# Which binder changes suit the CipC-like protein from Cryptococcus?

Target, a CipC-like antibiotic response protein (possibly one domain of it): MGLFDFFNNDPSGRDEVYNLDPNNQQHKAKLSHELIGGAAGFEAMKAYENHVARNGKPPSHAMAKEILAGLAAAEVDKLFETKGLDGWDREEAKRHARAQAERALDQSGQY

Starting binder, an 81-residue minibinder: SEEIIKKLIKELKKLAKKLIKDIKKYYKKKGYPEEDIVIKLLEYYYDILSNDKDISLTSLKFIANSLESVAKEFEEIEKSQ

The site is mostly two target helices, one running from about Asn24 to Glu49 and the other from Gln100 to Ser108, with loop residues such as Leu20 and Trp88 at the edges. Its greasy surface includes Leu31, Leu35, Ala39, Phe42, Met45 and Ala104. Around that lie charges: Lys28, Lys30, Glu34, Glu43, Lys46, Glu49 and Arg103.

The starting binder covered this surface with its second and third helices. Its Leu41, Leu42 and Tyr45 met the target around Leu35, its Phe62 and Ile63 met Phe42, and its Tyr32, in a loop, rested on Asn24. Nothing here was tested at the bench: the structures and the effects on binding are all model predictions.

Each step below made two changes to the incumbent, the best design so far.

## 1. T58L and F62V

This pair ranked higher than the starting design and became the incumbent. Both positions are on the binder's third helix. Thr58 had touched Met45 of the target; Leu58 reached Met45 and Glu49. Phe62 had spread over Gly41, Phe42, Met45, Gln100, Ala101 and Ala104, and the smaller Val62 gave up the two alanines. A likely reason is the extra greasy surface of Leu58 beside Met45, though the pair was not split.

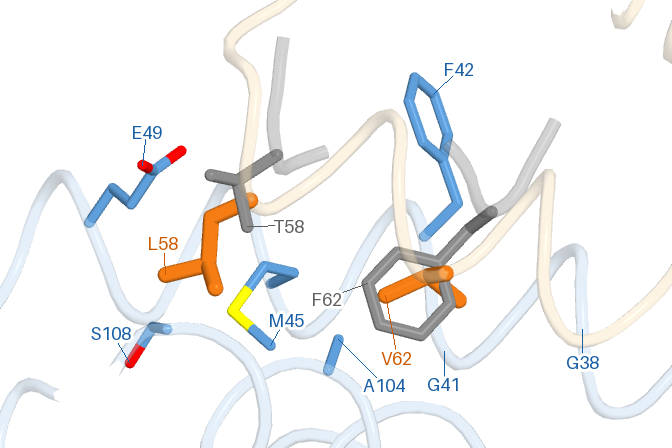
F62V and T58L beside target residues Phe42, Met45, Glu49 and Ala104, with the old side chains gray, the new ones orange and the target's residues blue. Only one of the repeated predictions is pictured each time, with dashes for its possible hydrogen bonds; a bond that most other predictions lack is treated as absent in the text.

## 2. L41I and I77E

The model computed this pair to be strongly unfavorable, so the incumbent stayed. Leu41, on the second helix, had rested on Phe6, Phe7 and Leu35 of the target, and Ile77, near the end of the third, on His27 and Leu31. The variant was not placed reliably, so there are no new contacts to read. Glu77 would put a charge where a greasy side chain had met Leu31, which may have contributed.

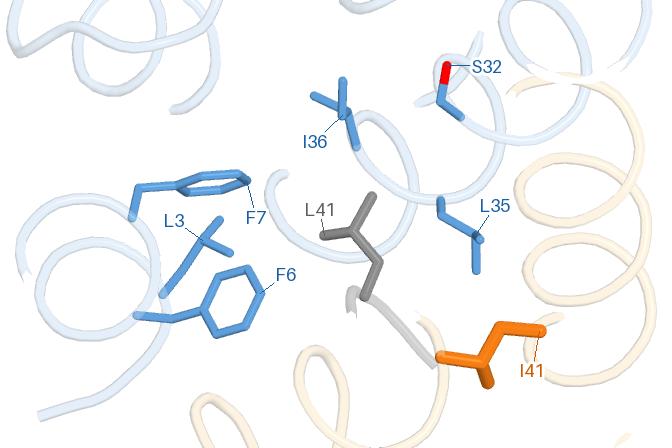
L41I, with the variant laid onto the earlier design's pose, near target residues Phe6, Phe7, Leu35 and Ile36.

## 3. V62Q and S69R

Binding was predicted to be badly impaired, and the incumbent was kept. Gln62 still touched Gly41 and Phe42 and gained hydrogen bonds to Gln100 and to the backbone of Ala101, but it lost Met45. Ser69 had touched Glu34 and hydrogen-bonded to Gln100; Arg69 formed a salt bridge with Glu34 but sat close to the target's Arg103, a like charge. The likeliest cost is a polar side chain in a greasy patch, an arginine near an arginine, or both.

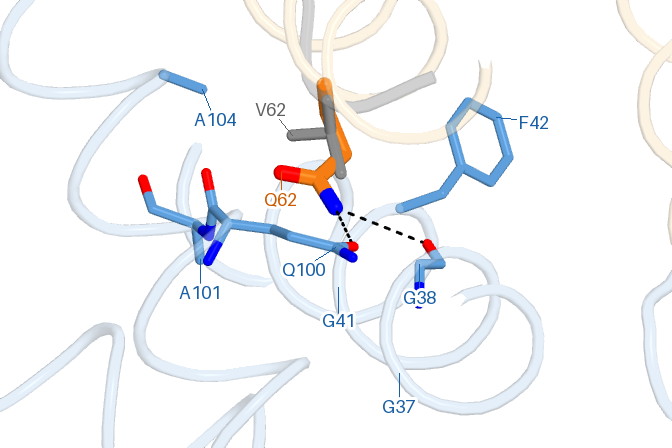
V62Q among target residues Gly41, Phe42, Gln100, Ala101 and Ala104.

## 4. Y26D and D52E

This pair ranked about level with the incumbent, which was not replaced. Residue 26, on the first helix, had no lasting contact with the target as Tyr or as Asp. In the loop before the third helix, Asp52 had only grazed Phe42 and Lys46, while Glu52 rested on Phe42 and formed a salt bridge with Lys46. Binder Ile55, however, lost its contact with Phe42, which may have offset that gain.

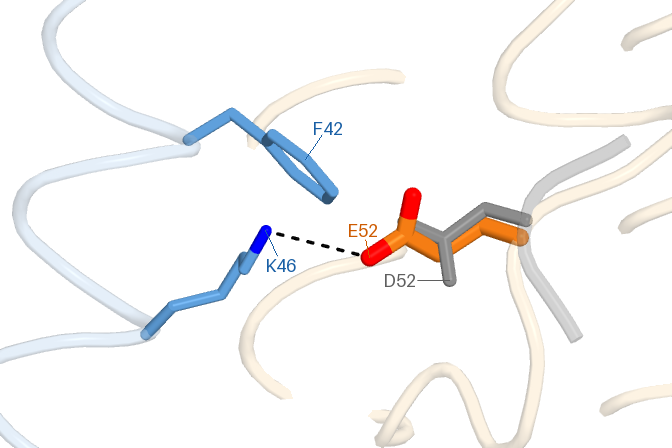
D52E beside target residues Phe42 and Lys46.

## 5. S59D and N65H

By the model, this variant was far less likely to bind, and the incumbent stood. Both residues are on the third helix. Ser59 had rested on Phe42 and hydrogen-bonded to Glu49; Asn65 had rested on Arg103 and hydrogen-bonded to Gln107. No dependable placement came back for the variant. Asp59 would bring a negative charge towards Glu49, a plausible source of repulsion, but His65 changed at the same time.

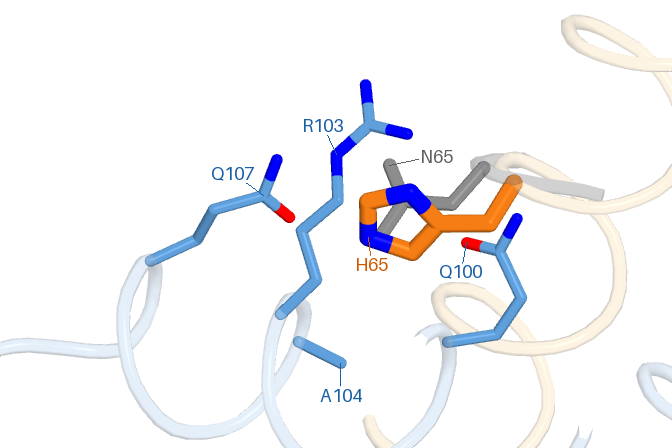
N65H, with the variant laid onto the earlier design's pose, near target residues Arg103, Ala104 and Gln107.

## 6. I37D and N65T

The pair ranked lower, so neither change was carried forward. Ile37, on the second helix, had lain against Phe7 and Trp88 of the target. Asp37 kept Trp88, with a hydrogen bond, but lost Phe7. Thr65 held none of Asn65's contacts with Arg103 and Gln107. Losing greasy surface at 37 and polar contacts at 65 would both be expected to hurt, and the step cannot apportion the blame.

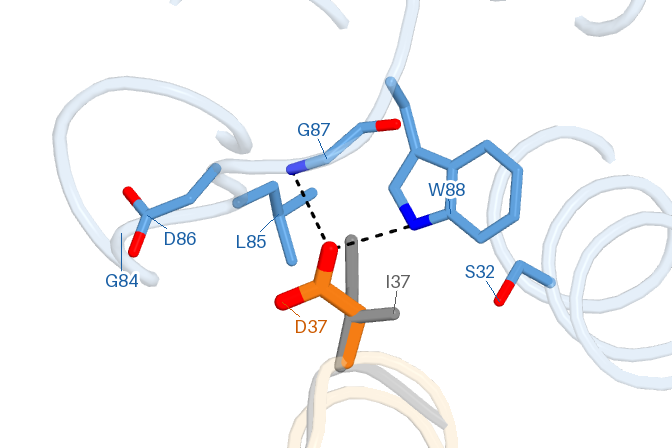
I37D, with the old binder laid onto the new pose, near target residues Leu85 and Trp88.

## 7. I37Y and S59Y

These changes were expected to hurt binding severely, and the incumbent remained. Ile37 had touched Phe7 and Trp88, and Ser59 had paired a contact with Phe42 with a hydrogen bond to Glu49. The model could not settle on a pose with the two tyrosines, so their contacts cannot explain the result. Both are much bulkier than what they replaced, and crowding is one possibility.

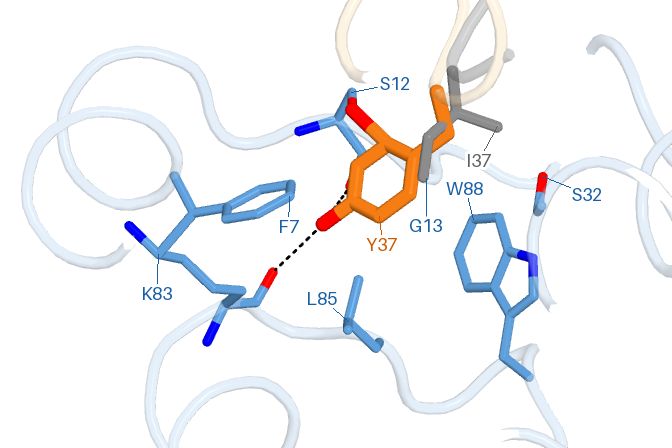
I37Y near target residues Phe7, Ser32, Leu85 and Trp88.

## 8. Y45I and S59V

This pair was computed to be very unfavorable; the incumbent held. Tyr45, on the second helix, had rested on Leu35, Gly38 and Ala39 and hydrogen-bonded to the backbone of Leu35 and Ala39. Ile45 only brushed Leu35. Val59 touched Phe42, Met45 and Lys46 but could not keep Ser59's hydrogen bond to Glu49. Both new side chains lack a polar group, which probably mattered more than Val59's added packing.

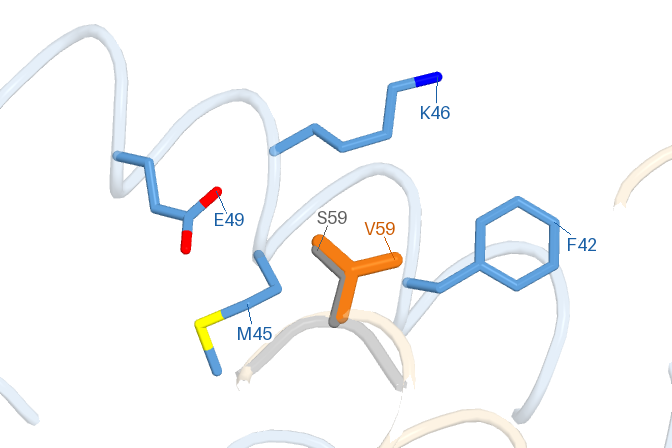
S59V beside target residues Phe42, Met45, Lys46 and Glu49.

## 9. Y32E and K40Q

Binding was predicted to improve, and this variant became the new incumbent. Tyr32 had rested on Asn24 alone. Glu32 touched Leu20 and Asn24, hydrogen-bonded to Asn24 and formed a salt bridge with Lys28. On the second helix, Lys40 had touched Phe6 and bridged to Asp10; Gln40 kept no lasting contact. Glu32's charge match with Lys28 is the likely benefit, but K40Q was never tested apart from it.

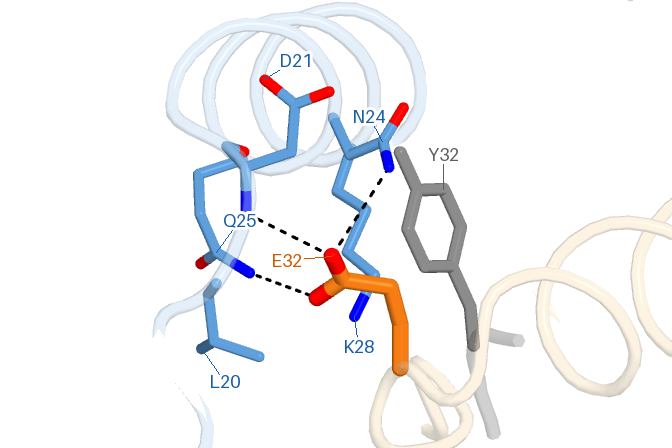
Y32E beside target residues Leu20, Asn24 and Lys28.

## 10. I23V and L58K

The model placed this pair lower than the incumbent, which was retained. Ile23, on the first helix, had only brushed Leu31, and Val23 lost even that. Leu58 had rested on Met45, Glu49 and Ala104; Lys58 kept the first two, lost Ala104 and touched Ser108. No salt bridge to Glu49 appeared, so a charged side chain may simply have been a poor replacement for a greasy one.

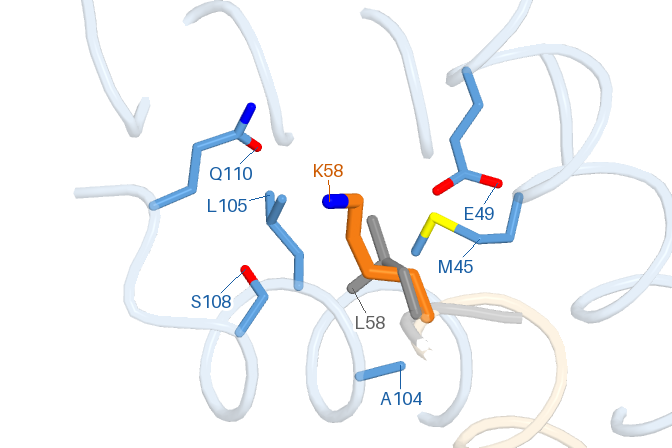
L58K among target residues Met45, Glu49, Ala104 and Ser108.

## 11. E32S and L58M

This variant was less likely to bind, by the model, and was dropped. Ser32 only grazed Asn19, Asn24 and Lys28, without Glu32's salt bridge to Lys28. Met58 kept Met45 and Glu49 and exchanged Ala104 for Ser108 and Gln110. The lost charge pairing is the clearer deficit, although Met58 may have contributed.

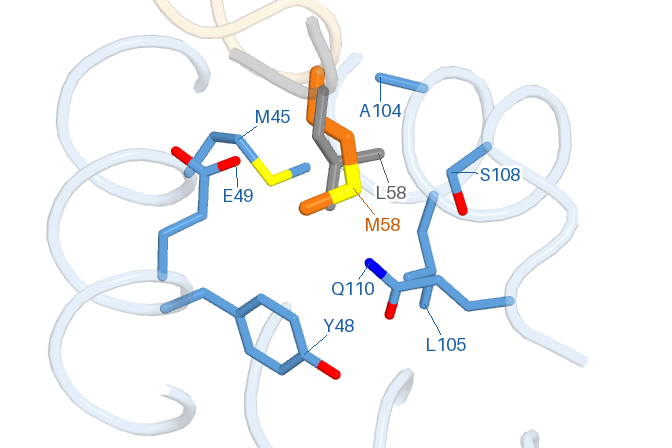
L58M among target residues Met45, Glu49, Ala104, Ser108 and Gln110.

## 12. L42Y and S59F

The pair ranked far lower, leaving the incumbent in place. Leu42, on the second helix, had rested on Leu35, and Ser59 had its contact with Phe42 and hydrogen bond to Glu49. The variant had no trustworthy pose, so the cause stays open. Phe59 cannot make the hydrogen bond Ser59 made, and both new side chains are larger.

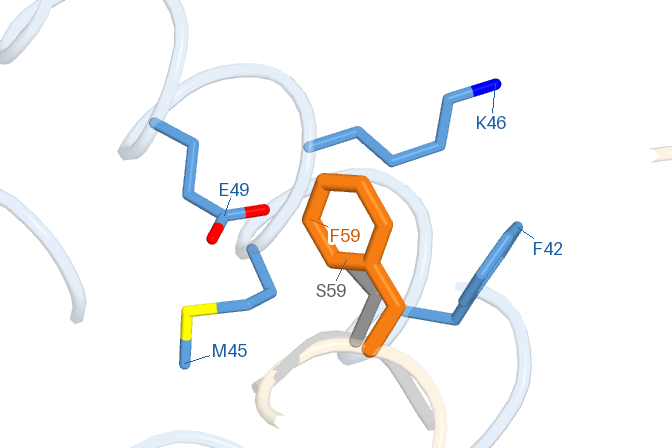
S59F, with the variant laid onto the earlier design's pose, near target residues Phe42, Met45 and Glu49.

## 13. V38L and S66A

Predicted binding was essentially unchanged, and the incumbent was kept. Val38, on the second helix, had rested on Leu31, Ser32 and Leu35; Leu38 rested on Lys28 and Leu31. Residue 66, on the third, touched the target only lightly as Ser or Ala. Replacing one greasy side chain with another at 38 plausibly cost little.

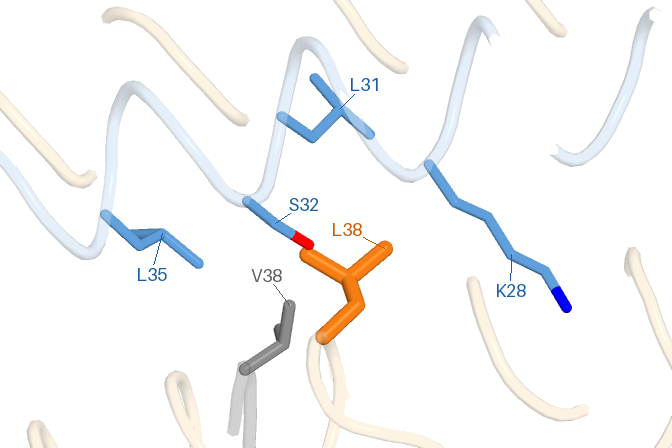
V38L beside target residues Lys28, Leu31, Ser32 and Leu35.

## 14. S56T and N65D

This pair was predicted to impair binding, so it was not carried forward. Thr56, in the loop, kept Ser56's hydrogen bond to Glu49. Asp65 formed a salt bridge with Arg103 but lost Asn65's hydrogen bond to Gln107. Other salt bridges appeared too, from binder Asp52 to Lys46 and from Glu73 to Lys30, so the contacts do not clearly explain the drop.

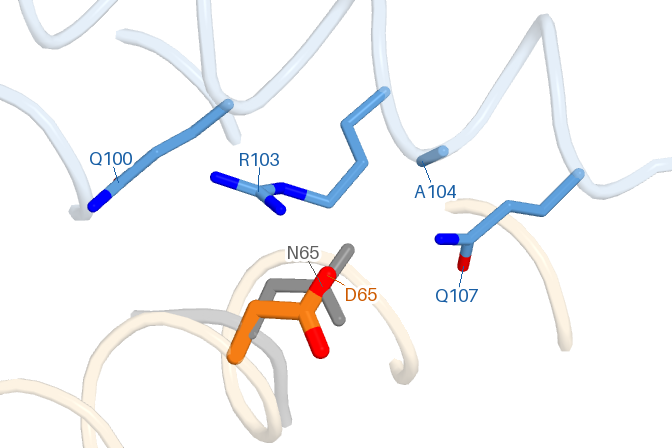
N65D near target residues Gln100, Arg103, Ala104 and Gln107.

## 15. L58T and V62F

Restoring the starting residues at both positions was expected to hurt binding greatly, and the incumbent stayed. Thr58 touched only Met45, losing Glu49 and Ala104. Phe62 regained Gln100, Ala101 and Ala104, yet that wider contact did not rescue the design. The result agrees with step 1: Leu58 with Val62 was favored over Thr58 with Phe62, perhaps because Leu58 is greasier.

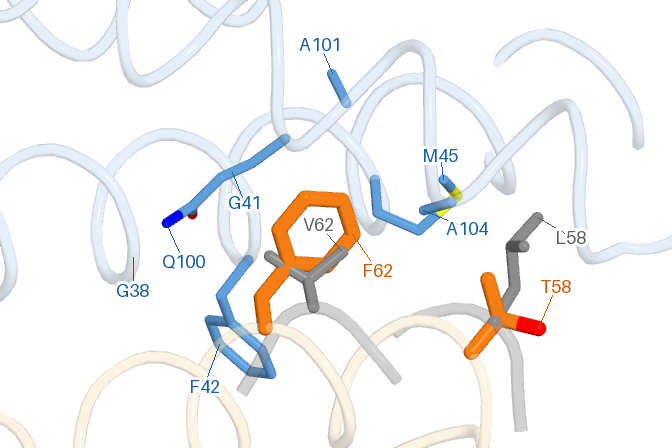
V62F and L58T among target residues Phe42, Met45, Gln100, Ala101 and Ala104.

## 16. L41I and Y45I

The variant ranked lower, and the incumbent was unchanged. Ile41 rested on Leu35 and Ile36, just as Leu41 had. Ile45 kept only Ala39, losing Leu35, Gly38 and the hydrogen bond to the backbone of Ala39. Losing Tyr45's polar, aromatic side chain is the likelier cause, since the contacts at 41 hardly changed.

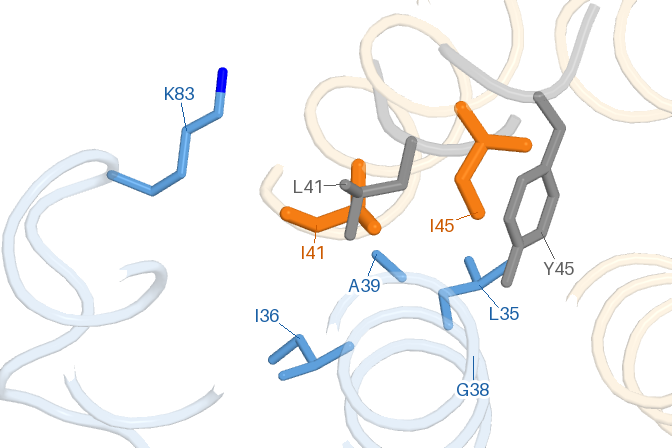
L41I and Y45I beside target residues Leu35, Ile36, Gly38 and Ala39.

## The best design

The best design was the incumbent from step 9, carrying T58L, F62V, Y32E and K40Q. It ranked far higher than the start, with a confidently predicted interface.

Final binder: SEEIIKKLIKELKKLAKKLIKDIKKYYKKKGEPEEDIVIQLLEYYYDILSNDKDISLLSLKVIANSLESVAKEFEEIEKSQ

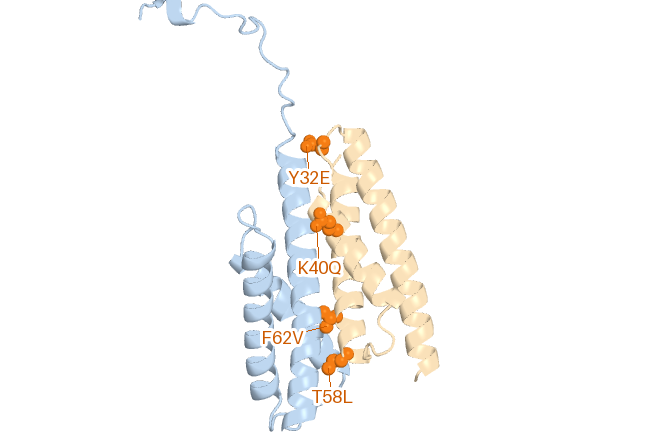
The whole final complex, with the target pale blue, the binder pale orange and the side chains that differ from the start as orange spheres.

## What this target wants from a binder

The predictions favor a greasy core with polar contacts at chosen points. At 58, beside the target's Met45, Leu was in the best design, and every pair replacing it with Lys, Met or Thr fell. At 62, against Gly41 and Phe42, Val did better than Gln or Phe in the pairs tried, so more contact was not automatically better.

Position 59 looked the least forgiving: Asp, Tyr, Val and Phe all came with large predicted losses, always beside a second change. Keeping a small Ser that can hydrogen-bond to Glu49 is the safer choice. Tyr45 also deserves keeping, since both pairs with Ile there lost ground. So does Asn65, by Arg103 and Gln107, where His, Thr and Asp each appeared in a losing pair.

At 32, the predictions favor an acid that can meet Lys28. At 37, near Trp88, they favor staying with Ile over Asp or Tyr. Position 38 seems to accept either Val or Leu.

Things to avoid are polar or charged side chains against the greasy patch, positive charge near Arg103, and bulk at 59. Because changes always came in pairs, these are leanings about single positions, not proofs.